# Side-chain fit in a nanobody against a CRP-like protein

The target is a CRP-like cAMP-binding protein from Hoyosella, possibly a single domain of it, and the binder is a 113-residue nanobody. All structures and changes in binding described here are a computational model's predictions, not experimental observations.

Target sequence: MPLRPDDVDALAARIQARSYDFAERIFTGGEASAGVWIVKSGRVELTVGSGKRRVVVQILRGGDVDGDVQHFLGHPMPYSAHALGDATLLFLGVRDFEDLLSRHPTVARRWLQTVAQRVATSQDRIIGLLGCGMVEQVARMLIDEAVDGVVELPQKTLAAMLGVQRQSLNRVLKKFERAGFVRVRYSAVDILNMHGLAAAVTA

Starting design: QVQLQESGGGLVQPGGSLRLSCAASGTTDNSYFMGWYRQAPGKERELVASILHKVFIFYAESVEGRFTISRDNVKNTLYLQMNSLKPEDTAMYYCRDANTNSWGQGTQVTVSS

Predicted starting complex, target first:
């Protein structure tokens, strides 16, 4: 069945744009997936646990998608989501999402490709976490998270992404700083020598 | 309101390529679901392709594999790359923002056999 202008209008009427302020909760772990979330702008932090046991699973950015896999599997959300600053997300409820996919197989095929890419990306992250010593893990994370040579995340978040104590992370950052690879700033890490940092990844 | 200006149309031989552009101006804060439509003489306007932000992309079956829609959110510009053009692709092409129901004035694409 060809996609008609009325189908676009119906979908546009069903999509909800939702704005969030820093630290505002978007969804809570343990809840059923209500639908599909798409980050339009800003950053979203996915977390498991609390306090000293808090782990950051991923930072979502513009274009990233969540909620669809848990819906497909009938599983509760495995983590909570919070905005890291001003963020705008687009939301499509489960009924409307299923209607879209059932009516338009080409959309469903393209959606499958996006899920496959996310699986591949997650596998790469797992390999980094399990196959590397801490120095290499920190170097890999800094390279992966950098935008224009800057990792704009607080050390608390970076430590939580690696599942380590903040002081352990800081020890490695100081080592890199003494070597001239990085410069540590408030809530940011500048990469001064990407080649040197990349060499640490090969250990 | 969003104002839309299409460009890039023209006359091309079958098998040729064209790239359409749609520059969006004005209040674009809620502009995240855009698309291309076309209307041949004596026919109803039909959807060619649409894109929700960067994630949901839809194509008409008649253009799947030949046309590619994309969007530059920094420049607020929507693109349609049209390859392997056929005489049946001859039409006036319109850019639309579904969020505001805004339309451009159109750009003509003519594929002569």
């Amino acid at each position: 069945m060809p996609l008609r202008p009325d189908d676009v209008d119906a979908l546009a009427a069903r999509i909800q744009a939702r704005s969030y302020d820093f630290a505002e909760r978007i969804f809570t772990g343990g809840e059923a997936s209500a639908g599909v979330w798409i980050v339009k702008s800003g950053r979203v932090e996915l977390t498991v646990g609390s306090g000293k046991r808090r782990v950051v699973v991923q930072i979502l950015r513009g274009g990233d998608v969540d909620g669809d896999v848990q819906h497909f599997l009938g599983h509760p959300m495995p983590y909570s989501a919070h905005a890291l600053g001003d963020a705008t997300l687009l939301f499509l409820g489960v009924r409307d999402f299923e209607d879209l996919l059932s009516r338009h197989p080409t959309v469903a095929r393209r959606w499958l490709q996006t899920v496959a890419q996310r699986v591949a990306t997650s596998q790469d992250r797992i390999i980094g976490l399990l196959g590397c010593g801490m120095v290499e893990q920190v170097a890999r994370m800094l390279i992966d998270e950098a935008v224009d040579g800057v990792v704009e995340l607080p050390q608390k978040t970076l430590a939580a992404m690696l599942g380590v104590q903040r002081q352990s992370l800081n020890r490695v950052l100081k080592k890199f700083e003494r070597a001239g690879f990085v410069r540590v700033r408030y809530s940011a890490v500048d990469i001064l020598n990407m080649h040197g940092l990349a060499a640490a990844v090969t250990a | 309101q969003v104002q839309l200006q299409e460009s890039g149309g023209g006359l091309v031989q079958p098998g040729g390529s064209l790239r359409l552009s749609c520059a969006a101006s004005g209040t674009t804060d809620n502009s995240y679901f855009m698309g291309w439509y076309r209307q041949a003489p004596g026919k109803e306007r039909e959807l060619v392709a649409s894109i929700l932000h960067k994630v949901f992309i839809f194509y008409a079956e008649s253009v799947e594999g030949r046309f590619t829609i994309s969007r530059d959110n920094v420049k607020n510009t929507l693109y349609l790359q049209m390859n392997s053009l056929k005489p049946e692709d001859t039409a006036m092409y319109y850019c639309r923002d579904a969020n505001t129901n805004s339309w451009g004035q159109g750009t003509q694409v003519t594929v002569s056999s």

Residues are numbered sequentially along each chain, without an antibody numbering scheme.

The starting design sits on a largely hydrophobic surface. In CDR1, Tyr32 rests on the target's Ile15, Ala17, Lys40 and Leu90, while Phe33 covers helical Val8, Leu11 and Ala12. CDR2 spreads over the target's strands and toward Val107 and Trp111, and its His53 hydrogen-bonds to the backbone of target Lys40. Framework residues Tyr37 and Leu47 lie against the target's N-terminal stretch, and Arg96 of CDR3 forms a salt bridge with target Asp9.

Each design carries one or two substitutions in the binder and is compared with the parent, the best design up to that point.

## 1. Tyr32Gly and Lys54Ser

Together, Tyr32Gly in CDR1 and Lys54Ser in CDR2 are predicted to be deleterious, and the variant has no reliable placement on the target. Glycine removes the ring that covers target Ile15, Ala17, Lys40 and Leu90, whereas Lys54 only grazes target Gly62. The missing ring is the likelier cause, but the paired changes cannot be separated.

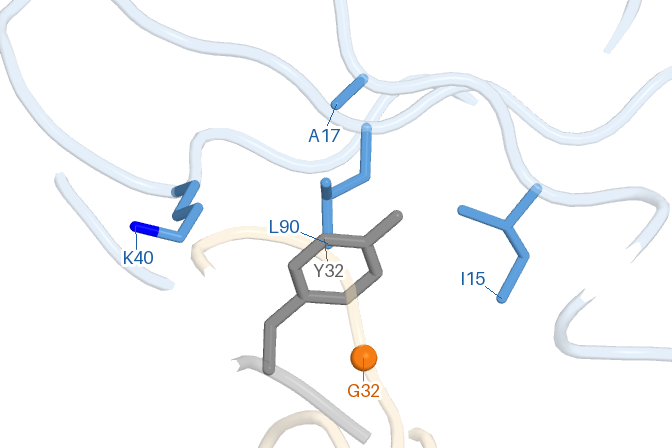
Tyr32Gly, with the variant laid onto the earlier pose, shows the old side chain in gray, the new residue in orange and target Ile15, Ala17, Lys40 and Leu90 in blue. The close-ups each come from a single predicted structure, whose polar contacts are dashed; the text goes by what most predictions agree on, which may be fewer bonds.

## 2. Tyr32Leu

With Tyr32Leu alone, the modelled interface deteriorates, and again no dependable pose emerges. Leucine is hydrophobic but shorter and branched, which suggests that spanning the target's patch from Ile15 to Lys40 takes a broad, flat ring. The starting design remains the parent.

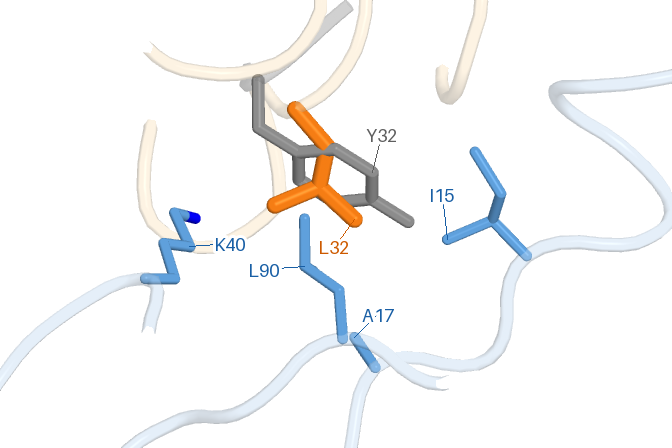
Tyr32Leu is shown beside target Ile15, Ala17, Lys40 and Leu90.

## 3. Val55Ala and Ile57Trp

The CDR2 pair Val55Ala and Ile57Trp is predicted to be beneficial. Val55 touches target Ile38, Gly63, Val65 and Trp111, of which alanine keeps only Ile38 and Gly63. Where Ile57 hardly reaches target Arg110, Trp57 lies against it and hydrogen-bonds to it through the binder's backbone.

Neighbours adjust too: binder Leu52 gains target Ile38, Lys54 settles on target Gly62, and Phe56 trades target Ile38 for Arg110. The loop may seat better, though neither substitution can be credited alone. Both are carried forward.

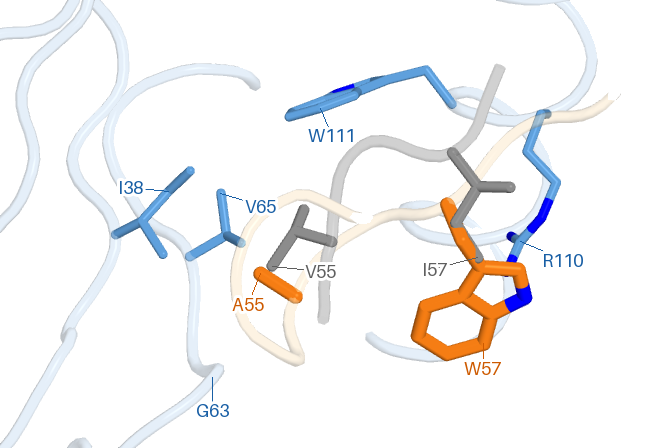
Val55Ala and Ile57Trp appear with target Ile38, Gly63, Val65, Arg110 and Trp111.

## 4. Phe33Trp

Phe33Trp in CDR1 is predicted to be strongly deleterious, leaving the binder without a credible pose. Phe33 lies on the helix face formed by target Val8, Leu11 and Ala12. The larger indole probably cannot fit there without pushing the proteins apart.

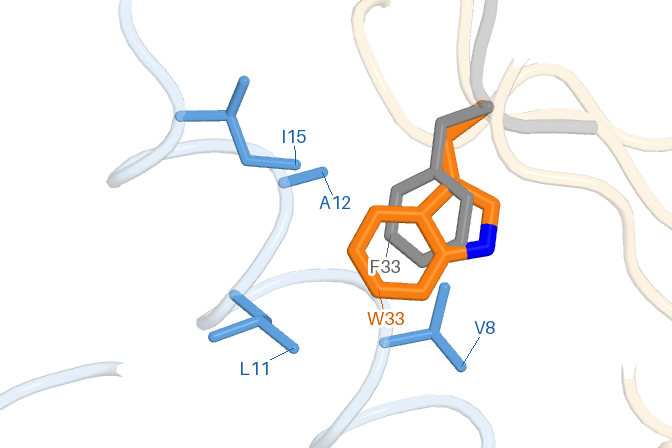
Phe33Trp is drawn against target Val8, Leu11, Ala12 and Ile15.

## 5. Phe33Leu

The modelled interface improves with Phe33Leu. Leucine keeps the same target partners, Val8, Leu11 and Ala12, while binder Trp57 stops packing against target Arg110. No new contact explains the gain, but a compact aliphatic group may nest more easily against the helix. This design becomes the parent.

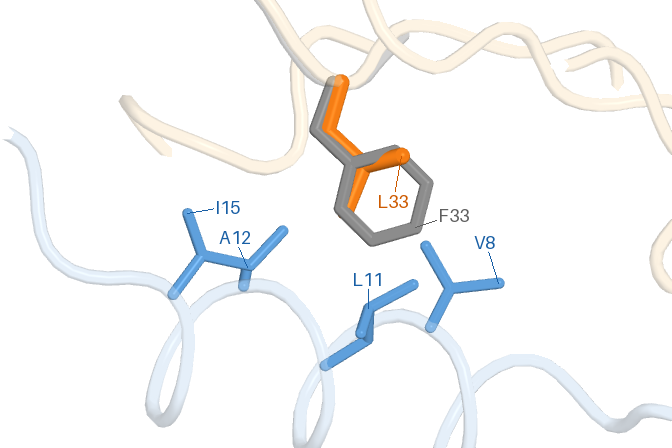
Phe33Leu is drawn against target Val8, Leu11, Ala12 and Ile15.

## 6. Phe58Tyr

Phe58Tyr in CDR2 is predicted to be beneficial. The ring still rests on target Leu3 and Val107, and the residue now hydrogen-bonds to the backbone of Leu3. Loops often leave backbone groups available, so the added hydroxyl plausibly anchors the ring at no cost in packing. Tyr58 joins the parent.

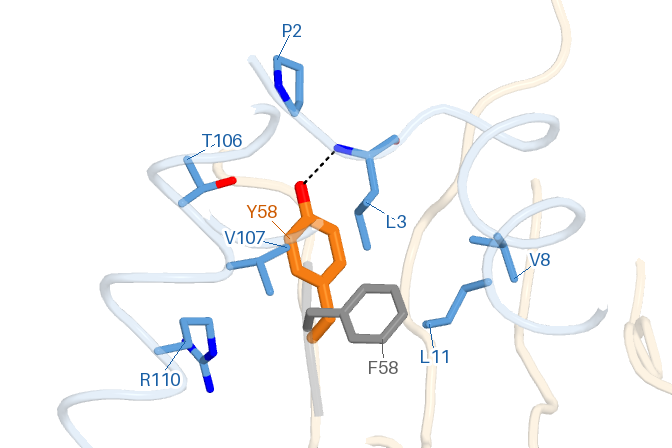
Phe58Tyr is shown among target Pro2, Leu3, Val8, Leu11, Thr106, Val107 and Arg110.

## 7. Arg96Tyr

On making Arg96Tyr in CDR3, the modelled interface deteriorates sharply. The salt bridge to target Asp9 disappears, tyrosine finds no lasting partner, and the binder shifts. Its Tyr32 gains packing and a hydrogen bond at target Ala12, and Thr28 replaces Asp29 in bonding to target Lys40, but Leu33 loses target Val8 and Leu11. The charge pair appears to hold the binder in register.

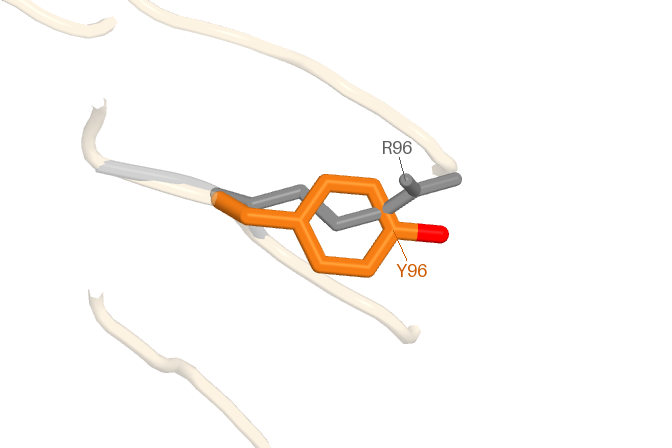
Arg96Tyr is shown with the old binder laid onto the new pose and no target residue near enough to draw.

## 8. Asp29Tyr and Leu52Phe

Combining Asp29Tyr in CDR1 with Leu52Phe in CDR2 is predicted to be highly deleterious, and the model cannot place the binder with assurance. In the parent, Asp29 bonds through its backbone to target Lys40, and Leu52 fits against target Ile15 and Ile38. Phenylalanine may crowd those isoleucines, or tyrosine may disturb CDR1; either or both could be responsible.

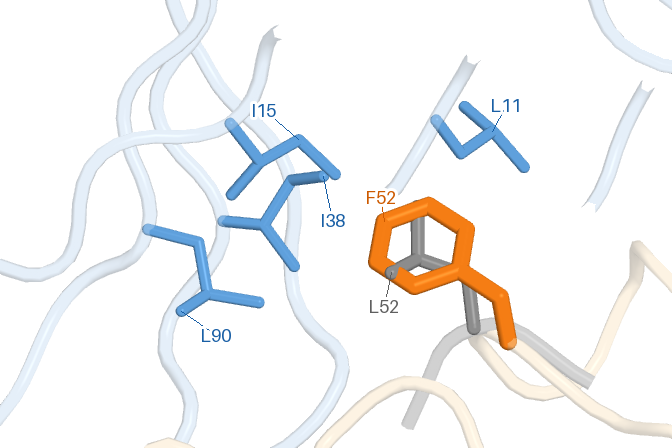
Leu52Phe appears with target Leu11, Ile15, Ile38 and Leu90.

## 9. Ala55Ile

Ala55Ile makes the modelled interface deteriorate markedly. Isoleucine keeps alanine's contact with target Ile38 but loses Gly63. Binder Phe56 also leaves target Arg110, although Tyr58 picks up target Pro2. The bulkier side chain probably props CDR2 away from the strands.

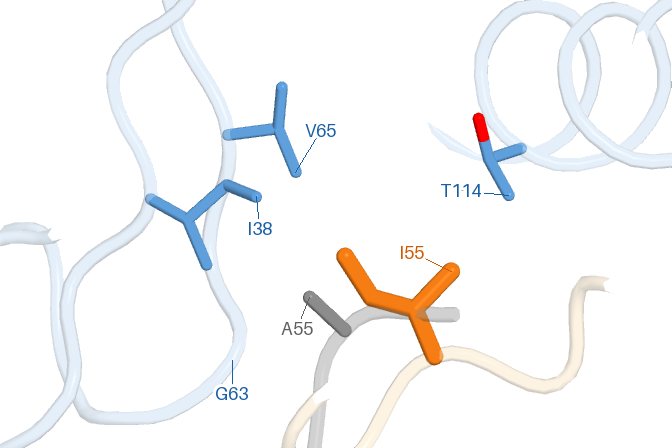
Ala55Ile is shown beside target Ile38, Gly63, Val65 and Thr114.

## 10. Ala98Leu

Ala98Leu in CDR3 is predicted to be strongly deleterious, with no trustworthy pose. Ala98 only brushes target Val8, Asp9 and Ala12, yet light contact need not mean spare room. Leucine may collide with the helix or crowd the salt bridge at Asp9.

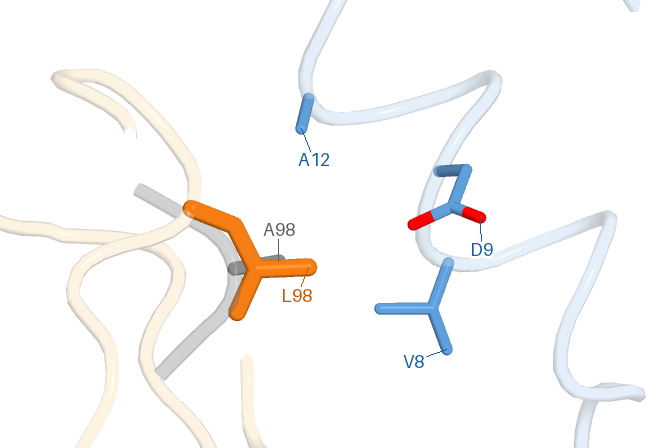
Ala98Leu faces target Val8, Asp9 and Ala12.

## 11. Leu33His and Ser50Thr

With Leu33His and Ser50Thr together, the modelled interface deteriorates severely and the binder's position becomes uncertain. Histidine brings a polar ring to nonpolar target Val8, Leu11 and Ala12, a likely mismatch. Ser50 in CDR2 has no persistent target contact, but threonine could still alter the loop, so the cause is unresolved.

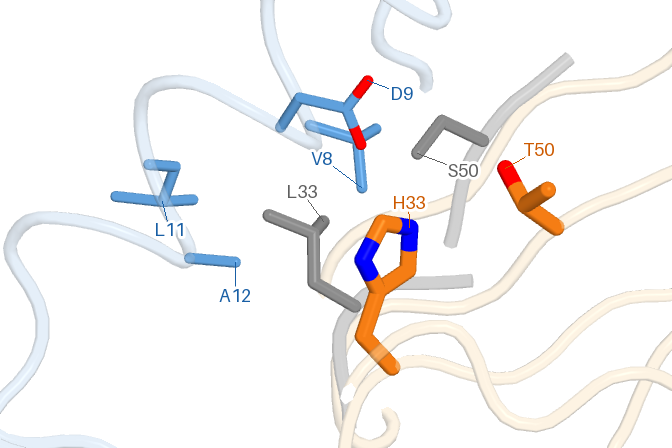
Leu33His and Ser50Thr appear with target Val8, Asp9, Leu11 and Ala12.

## 12. Arg96Asn

Arg96Asn is predicted to be highly deleterious. Short, neutral asparagine makes no stable contact in place of the bridge to target Asp9, and the pose moves. Binder Tyr32 again engages target Ala12, Leu47 replaces Tyr37 on target Pro5, Leu33 loses target Leu11, and Asp29 releases target Lys40. Similar results from large and small neutral residues point to arginine's charge and reach as the missing features.

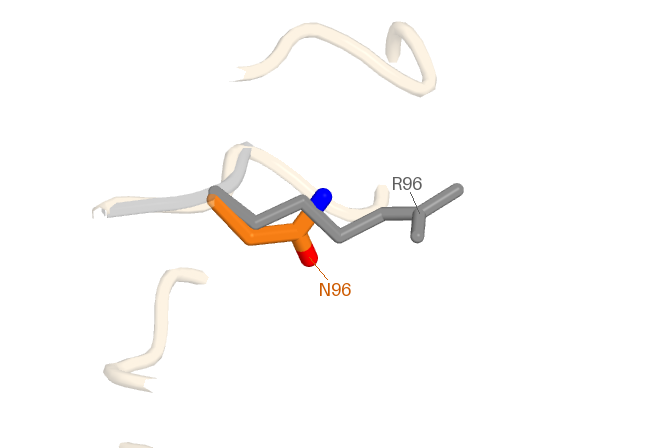
Arg96Asn is shown with the old binder laid onto the new pose and no target residue within drawing range.

## 13. Tyr58Lys

The modelled interface deteriorates greatly with Tyr58Lys, and no convincing pose remains. Tyrosine supplies a ring against target Leu3 and Val107 and a hydrogen bond to the Leu3 backbone. Flexible lysine is probably a poor replacement for that ring, and its charge may be unwelcome near target Arg110.

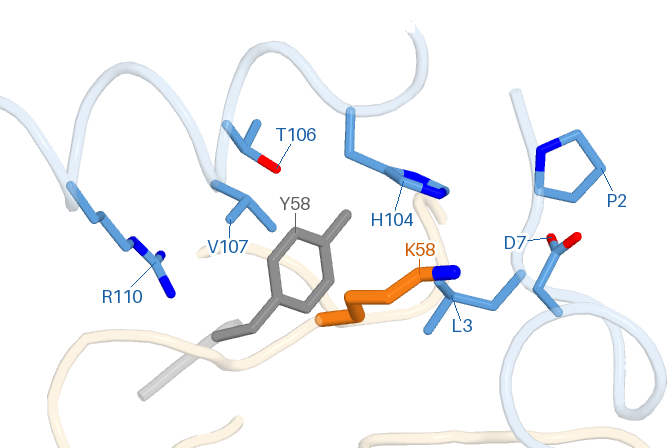
Tyr58Lys is shown among target Pro2, Leu3, Asp7, His104, Thr106, Val107 and Arg110.

## 14. Leu33Phe

The reversion Leu33Phe is predicted to be strongly deleterious, yielding no reliable pose. This agrees with design 5 in favoring leucine against target Val8, Leu11 and Ala12. However, phenylalanine is accommodated in design 3, which differs only in having Phe58, and the contacts do not explain so large a loss.

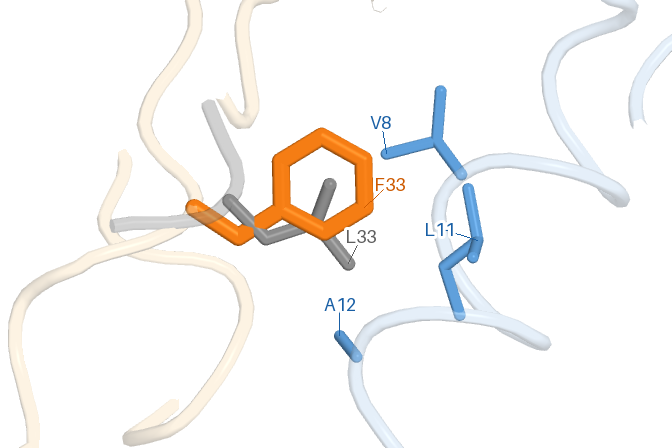
Leu33Phe is drawn against target Val8, Leu11 and Ala12.

## 15. Ala55Gly

Ala55Gly is also predicted to be highly deleterious, and the binder finds no secure placement. Glycine removes the methyl group resting on target Ile38 and Gly63 and may loosen CDR2. Taken with design 9, this suggests that the site prefers a small side chain to either a large one or none.

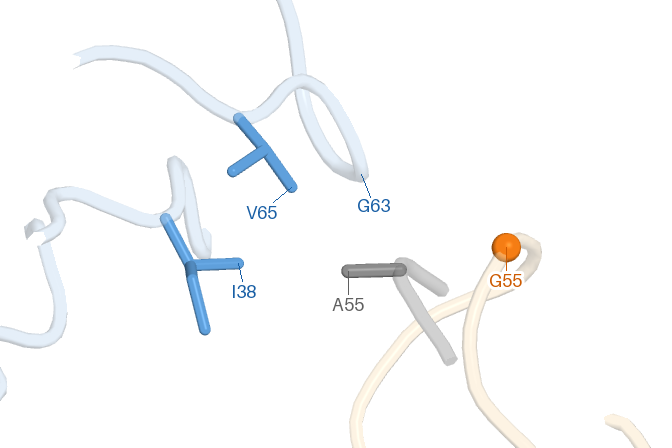
Ala55Gly is shown beside target Ile38, Gly63 and Val65.

## The resulting design

Design 6 is the best overall, carrying Phe33Leu, Val55Ala, Ile57Trp and Phe58Tyr. It is predicted to be far better than the start, and its interface is modelled with confidence. Target Arg110 now meets binder Phe56 and Tyr59 and forms a salt bridge with framework Glu64, while Trp57 retains no steady contact.

Final sequence: QVQLQESGGGLVQPGGSLRLSCAASGTTDNSYLMGWYRQAPGKERELVASILHKAFWYYAESVEGRFTISRDNVKNTLYLQMNSLKPEDTAMYYCRDANTNSWGQGTQVTVSS

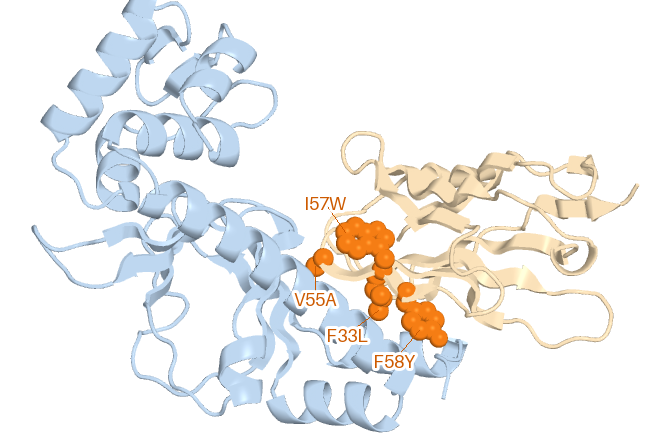
The whole final complex shows the target in pale blue, the binder in pale orange and the side chains that differ from the start as orange spheres.

## What this target wants from a binder

The predictions favor closely fitted hydrophobic side chains supported by polar anchors. On the binder, that means tyrosine at 32 over target Ile15, Lys40 and Leu90, leucine at 33 against the Val8 helix face, and alanine at 55 against Ile38 and Gly63. The favored anchors are Tyr58, packing on and bonding to target Leu3, and Arg96, paired with target Asp9. Binder Leu52, His53, Phe56 and Trp57 belong to the best design, but their individual contributions are not isolated.

The predictions argue against removing the ring at 32 or 58, placing a neutral residue at 96, using large rings at 33, enlarging Ala98, or putting isoleucine or glycine at 55. On this surface, matching the available space appears to matter more than adding bulk.